# Designing a minibinder against a Frankiaceae acetyltransferase

The target is (SSU ribosomal protein S18P)-alanine acetyltransferase from Frankiaceae.

Target sequence: MAAVSHPSGNRPAEQVELLPMRWWHLAGIASLERRVFDLDPWSAELFWSELAQGESRNYLVAMSAGSIVGYSGLALQGDESYIQTIGVVPEMRGRHVGTRLMLAQLREARRRGARSCGLEVRTDNHPARALYARLGFVDLGVRRGYYQPSGGDAYVMRARPIDTVGYGALLDQTAAAIDRDARAAS

Starting binder: MKVKDLKKLGYKLVFKIEVKGKYLMHFEDPNGEPVPIISSDEDSFDIKDILDNEEFEEDLKRLFQ

Structure prediction before any mutation:
Amino acid sequence: MAAVSHPSGNRPAEQVELLPMRWWHLAGIASLERRVFDLDPWSAELFWSELAQGESRNYLVAMSAGSIVGYSGLALQGDESYIQTIGVVPEMRGRHVGTRLMLAQLREARRRGARSCGLEVRTDNHPARALYARLGFVDLGVRRGYYQPSGGDAYVMRARPIDTVGYGALLDQTAAAIDRDARAAS
Amino acid sequence: MKVKDLKKLGYKLVFKIEVKGKYLMHFEDPNGEPVPIISSDEDSFDIKDILDNEEFEEDLKRLFQ
């Protein structure tokens, strides 16, 4: 879960590259999980099992200067898709890494014919919820006690339809806006 | 072959997890390249258990089915 925060410093934004997640990334991800999701981290076994799912999944890492700085996973079932996880290391928050991961996953979901994308997000993660709202996700409900063992609540959110020309334009406009913002901060 | 012998050859054990009665091991060779091993024993393995990426990914799929 990416947190959106005020950009730090006036240095040029570091280049972030998105790559397919491979098995050799998992040791690094396992070591980062508590820093990214301090209350509700995934187990290493869960990541291994997700990579084993093959075509029904799309897992990405975000790389900066040779280090993993974020990751996300998409699941596909029929014409529906779901963001299984999305996280950004604390030192890279507020630099659009979570937005870039979301854009890549939504474009992939569209390429594979998905008509919707769903996710769960902690009710107290206001920056993430704002990002998802800008990407057309709307609240469908609350699942109380969804996050264990912490007991935190989740909003269930969904973007639908995502397969329209208009939605594609929204994604392109979002990408252009964060590219422009990154250049202005450099 | 023993895991300790691989370490003497300059390999590093980066990560190990037990899943469904097997040990999934991620080594780095002396050049830093990833080497995957699946073994029933956490301290030893047969040379044929060193897999290339395609073999490893296929065995991983079978393990979780």

All structures and binding outcomes here are computed predictions, not laboratory measurements.

## Round 1

True or false: F15D would boost the binder's predicted affinity?

Result: False; predicted affinity falls sharply.

Phe15, on the binder's first strand, lies against the target's Ala27, Ala30 and Trp48. With aspartate, no reliable pose emerges. A small, charged side chain is probably a poor cover for this nonpolar patch.

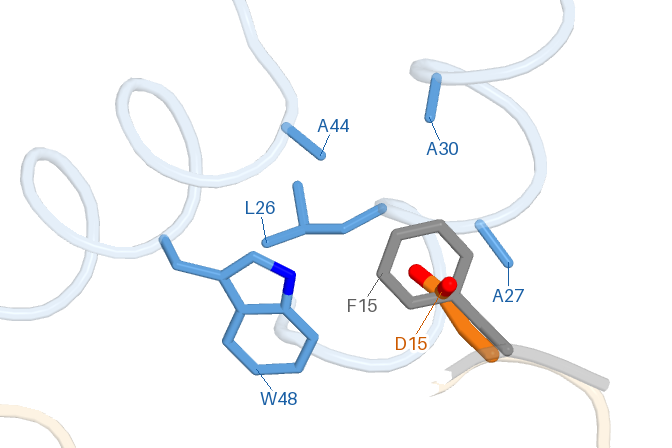
F15D overlaid on the earlier pose near target Ala27, Ala30 and Trp48, with the old side chain gray, the new one orange and target residues blue. Here and below, any dashes link polar atoms that lie close in one sampled model; the description keeps to bonds found in a majority of the models.

## Round 2

How is P36A with E57A expected to bind, relative to the running best?

Result: Binding is likely impaired.

The binder's Pro36, on strand 3, rests on target Trp23, while Glu57, on helix 2, forms a salt bridge with target Arg22. The variant cannot be placed confidently. Alanine cannot pair with arginine, which may matter, but either swap could be responsible.

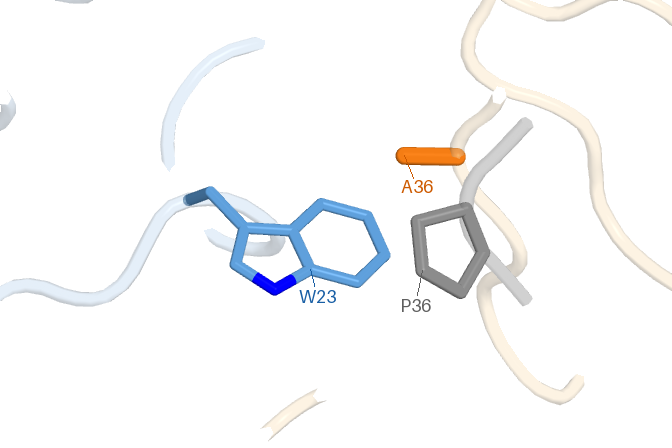
P36A beside target Trp23.

## Round 3

If the binder carried F56L and F64H, would its predicted binding get stronger?

Result: No, it is predicted to weaken greatly.

Both phenylalanines sit on helix 2. Phe56 meets target Trp23 and Trp48, and Phe64 covers target Glu45, Trp48, Ser49 and Ala52. The variant's pose is uncertain. Leucine's branched shape or histidine's polarity could each disturb the packing around Trp48.

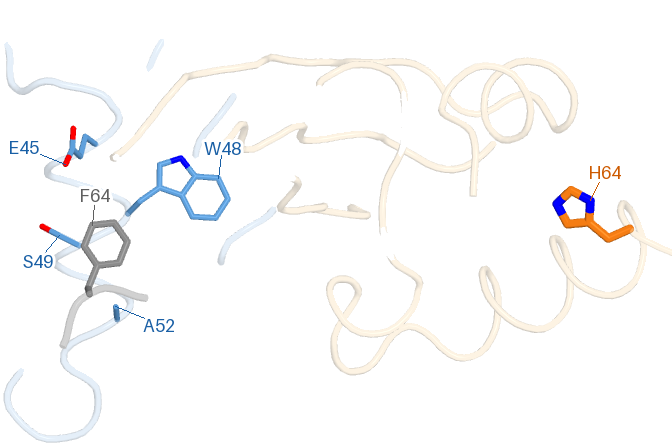
F64H overlaid on the earlier pose near target Glu45, Trp48, Ser49 and Ala52.

## Round 4

F15K would impair recognition of the target. True?

Result: True, predicted recognition suffers badly.

Lysine replaces the ring that covers target Ala27, Ala30 and Trp48, and again no dependable pose appears. Charges of both signs now fare badly here, suggesting that the patch needs a hydrophobic partner.

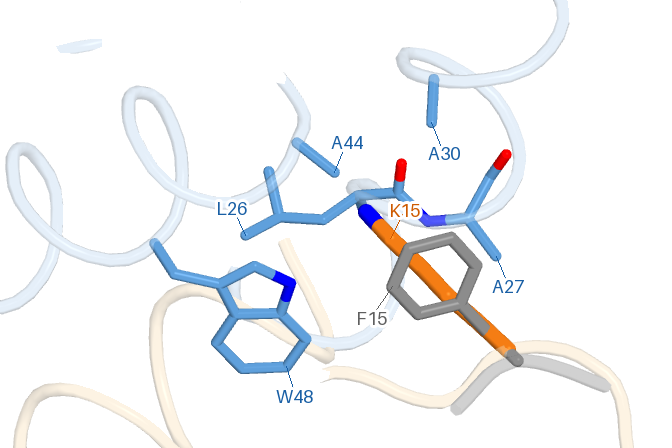
F15K overlaid on the earlier pose near target Ala27, Ala30 and Trp48.

## Round 5

Is P34R with E57G an upgrade or a downgrade for binding?

Result: A large predicted downgrade.

Pro34, on the binder's third strand, nestles against target Trp23 and Trp24. Arginine substitutes a long, charged chain, while glycine removes the side chain that pairs with target Arg22 and may loosen helix 2. The variant has no trustworthy pose, and the two effects cannot be separated.

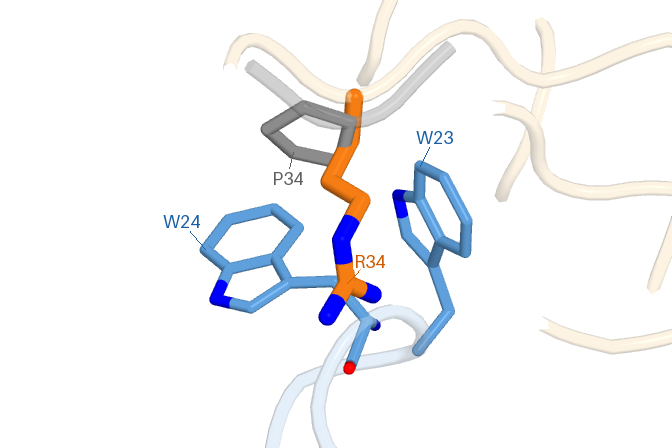
P34R overlaid on the earlier pose near target Trp23 and Trp24.

## Round 6

Suppose P34L were present. Would this become a poorer binder?

Result: Yes, it is predicted to be much poorer.

Leucine keeps the position nonpolar, yet the snug arrangement against target Trp23 and Trp24 gives way to an uncertain pose. Hydrophobicity alone seems insufficient. Proline's compact ring, or the backbone shape it imposes, probably matters.

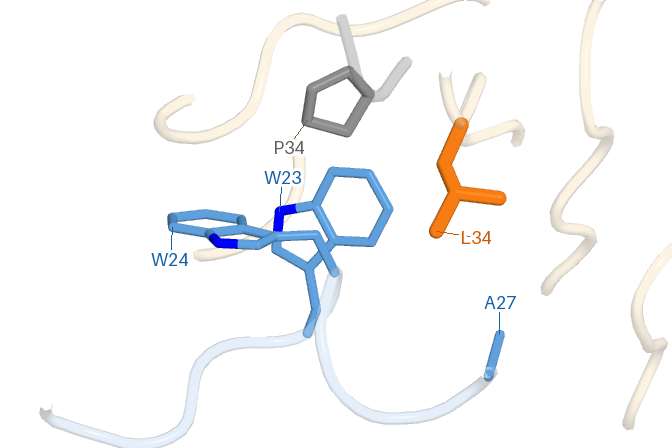
P34L beside target Trp23, Trp24 and Ala27.

## Round 7

True or false: P36G with L60V would raise predicted affinity?

Result: True, predicted affinity goes up, and this becomes the running best.

Gly36 only grazes target Trp23, where proline sat against it. On helix 2, Val60 keeps leucine's contact with target Trp48 but no longer reaches Ala52. Meanwhile, the binder's Glu57 gains a contact with Trp23. Smaller residues may let the binder settle more comfortably, though neither swap can claim the credit alone.

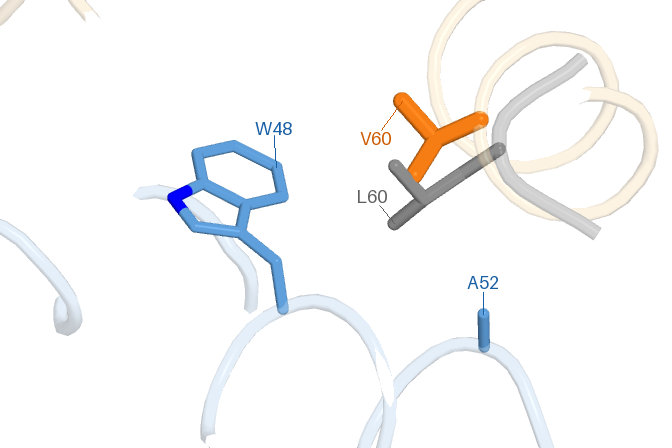
L60V beside target Trp48 and Ala52.

## Round 8

What binding outcome is expected from L24I with P34A?

Result: Binding is likely to be severely impaired.

The binder's Leu24, on strand 2, touches target Trp48, but isoleucine makes no consistent contact. Ala34 still meets target Trp23 and Trp24. Strand 1 rearranges its contacts: Phe15 leaves target Ala27 and Ala30 for Trp48, Val14 picks up Ala27, and Ile17 loses Ala44. The backbone of binder Asn53 gains a hydrogen bond to Trp23, which apparently does not compensate.

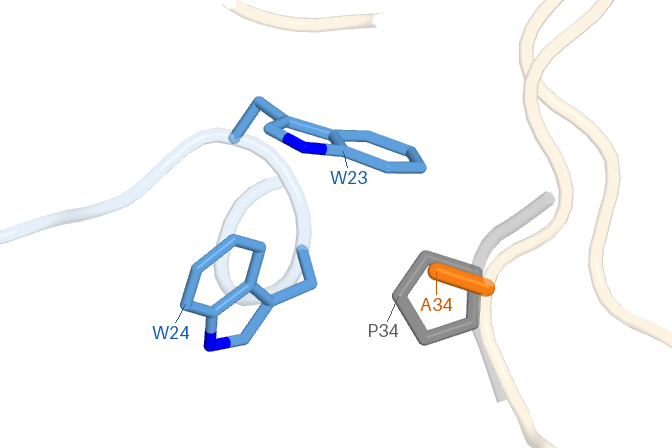
P34A beside target Trp23 and Trp24, with the old binder overlaid on the new pose.

## Round 9

If the binder carried I17M and V19A, would binding get stronger?

Result: No, predicted binding stays about the same, and the swaps are not kept.

On strand 1, Met17 reproduces isoleucine's contacts with target Ala44, Glu45 and Trp48. Ala19 scarcely reaches target Glu45, which valine rested against. This stretch seems tolerant, although a gain from one swap could mask a loss from the other.

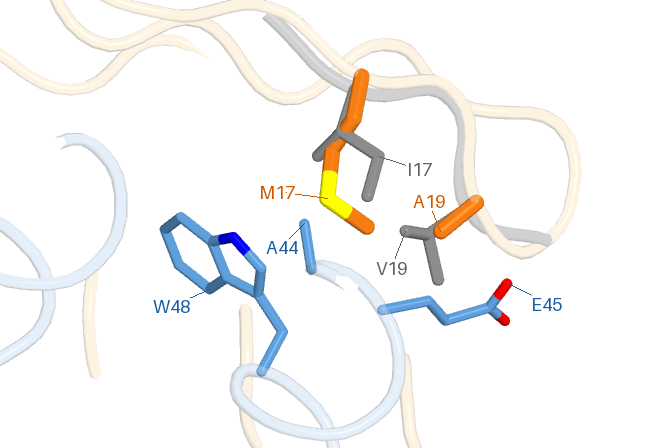
I17M and V19A beside target Ala44, Glu45 and Trp48.

## Round 10

I17D with F56M would impair recognition of the target. True?

Result: Not true; predicted recognition improves, and both swaps join the running best.

Asp17 gives up isoleucine's contacts with target Ala44 and Glu45, but stays against Trp48 and forms a hydrogen bond with it. Tryptophan's ring NH is a natural donor for a carboxylate. Met56 preserves the packing on target Trp23 and Trp48 with a more flexible chain. The new bond is a plausible explanation, but neither swap is tested alone.

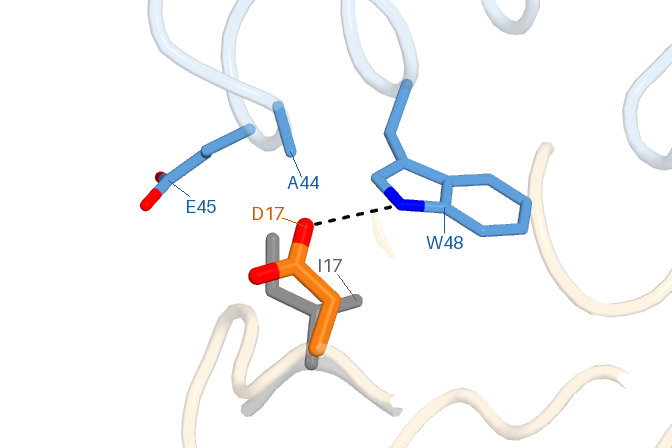
I17D beside target Ala44, Glu45 and Trp48.

## Round 11

For binding, is N53F an upgrade or a downgrade?

Result: A predicted downgrade.

In the running best, Asn53 on helix 2 leans on target Trp24. Phenylalanine touches both Trp23 and Trp24, and its backbone forms a hydrogen bond to Trp23. These contacts do not explain the decline, a reminder that touching more of the target need not help.

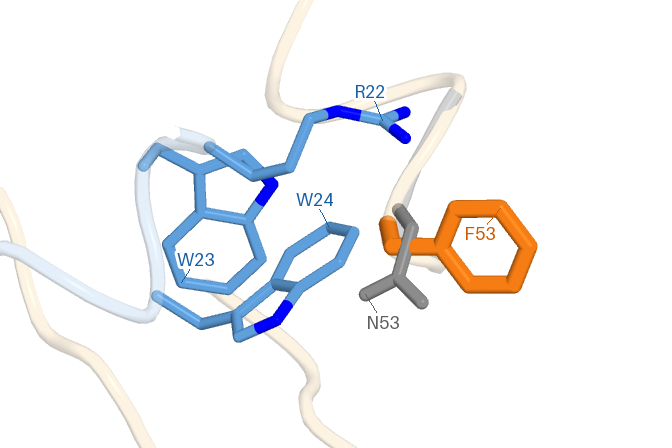
N53F beside target Arg22, Trp23 and Trp24.

## Round 12

Suppose V35M and E57Q were present. Would this be a poorer binder?

Result: Yes, far poorer in the prediction.

Val35, on strand 3, only brushes target Trp23, whereas Glu57 lies against it and pairs with target Arg22. The variant has no convincing pose. Glutamine keeps glutamate's size but lacks its charge, so losing the salt bridge is a reasonable suspect. The longer methionine could also contribute.

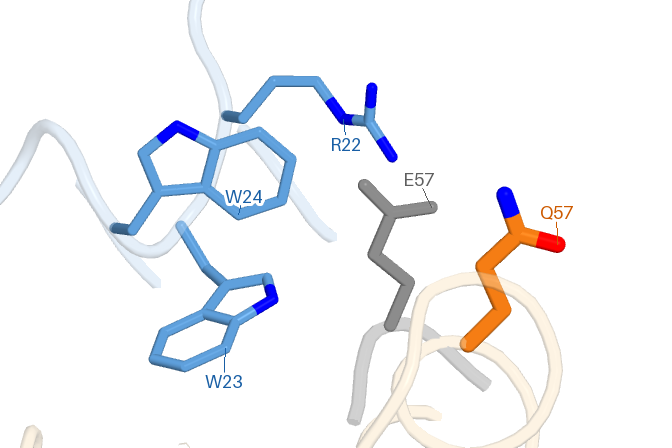
E57Q overlaid on the earlier pose near target Arg22, Trp23 and Trp24.

## Round 13

True or false: H26L would boost predicted affinity?

Result: False; predicted affinity drops steeply.

His26, on strand 2, contacts target Trp23 and Trp24. Leucine keeps only Trp23, and the binder shifts. Its Phe15 moves from target Ala27 and Ala30 to Glu45 and Trp48, Val14 meets Ala27, and Val19 loses Glu45. Histidine's flat ring may be what holds the strands in position against the tryptophan pair.

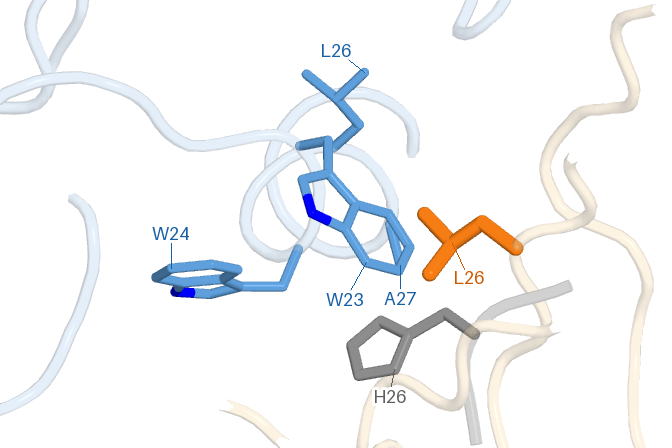
H26L beside target Trp23, Trp24, Leu26 and Ala27.

## Round 14

How is N53S with E57D expected to compare with the running best?

Result: Binding is likely much weaker.

Ser53 stays on target Trp24 and adds a backbone hydrogen bond to Trp23. Asp57 keeps the salt bridge to target Arg22 but loses glutamate's contact with Trp23. The shorter side chains may fit less well, though these modest changes hardly account for so large a drop. Keeping the salt bridge is evidently no guarantee.

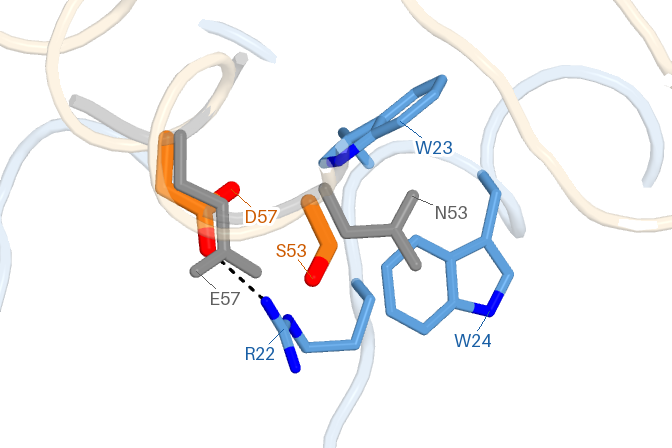
N53S and E57D beside target Arg22, Trp23 and Trp24.

## Round 15

If the binder carried K61I, would its binding get stronger?

Result: No, it is predicted to weaken considerably.

Lys61, on helix 2, touches target Ala52, and so does isoleucine, so the contacts leave the loss unexplained. Possibly the helix accommodates a flexible, charged side chain better than one that branches next to the backbone.

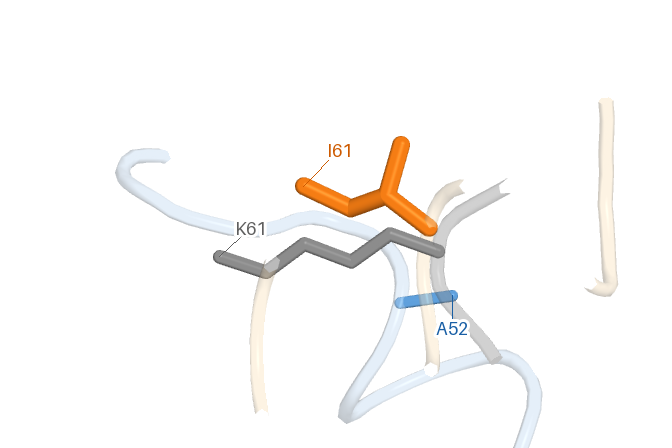
K61I beside target Ala52.

## Round 16

N53D would impair recognition of the target. True?

Result: Not true; predicted recognition improves, making this the running best.

Aspartate keeps asparagine's contact with target Trp24 and adds a salt bridge to Arg22, hydrogen bonds to Trp23 and Trp24, and a backbone hydrogen bond to Trp23. The binder's Glu57 loses its contact with Trp23. Phenylalanine and serine also made the backbone bond, so the gain more likely comes from the carboxylate, which suits both arginine's charge and tryptophan's NH group.

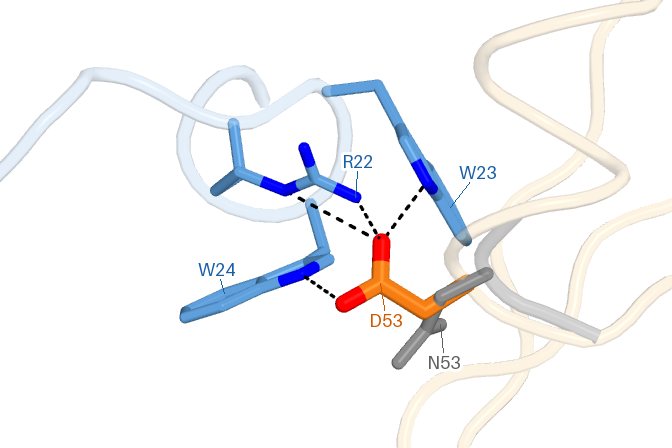
N53D beside target Arg22, Trp23 and Trp24.

## Round 17

Is L24I on its own an upgrade or a downgrade?

Result: A predicted downgrade.

Isoleucine at the binder's position 24 still touches target Trp48, but binder Asp53 loses its backbone hydrogen bond to Trp23. Together with round 8, this suggests that leucine's branching pattern seats the binder better.

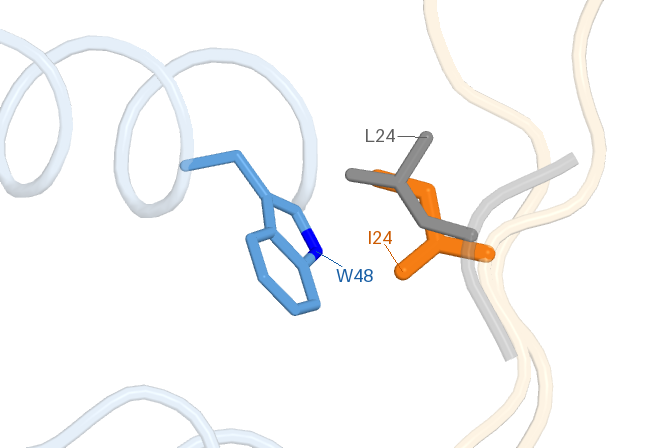
L24I beside target Trp48.

## What this target wants

The best design overall comes from round 16 and carries I17D, P36G, N53D, F56M and L60V. It is predicted to bind far better than the starting design, with a confidently modelled interface.

Final binder: MKVKDLKKLGYKLVFKDEVKGKYLMHFEDPNGEPVGIISSDEDSFDIKDILDDEEMEEDVKRLFQ

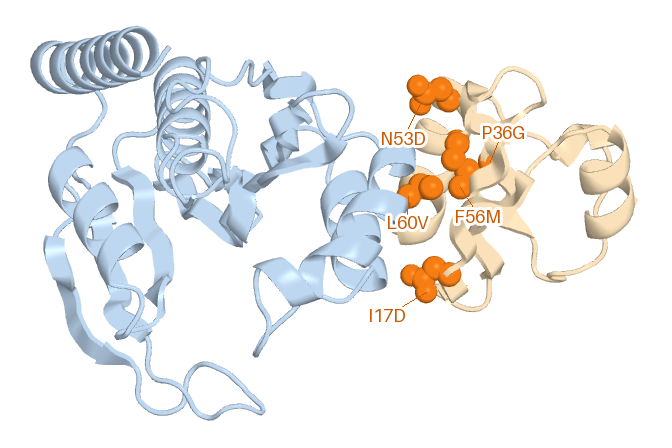
The final complex, with the target pale blue, the binder pale orange and side chains that differ from the start as orange spheres.

The predictions favor a binder built around the target's Trp23, Trp24 and Trp48. On the binder, His26 and Pro34 supply compact rings against the first two. Met56 spans Trp23 and Trp48, while Val19, Leu24, Val60 and Phe64 give Trp48 nonpolar company. Phe15 provides a large hydrophobic cover for target Leu26, Ala27 and Ala30, and Lys61 is best left beside target Ala52.

They also favor acidic side chains where a partner awaits. Binder Asp53, the only gain traced to a single swap, engages target Arg22, Trp23 and Trp24. Glu57 also pairs with Arg22, and Asp17 forms a hydrogen bond with Trp48. The evidence for positions 17, 36, 56, 57, 60 and 64 comes only from paired swaps and is less certain.

The predictions argue against charge at binder position 15, leucine at 26 or 34, phenylalanine at 53, and isoleucine at 24 or 61. On this surface, shape and well-placed polar groups appear to count for more than added hydrophobicity.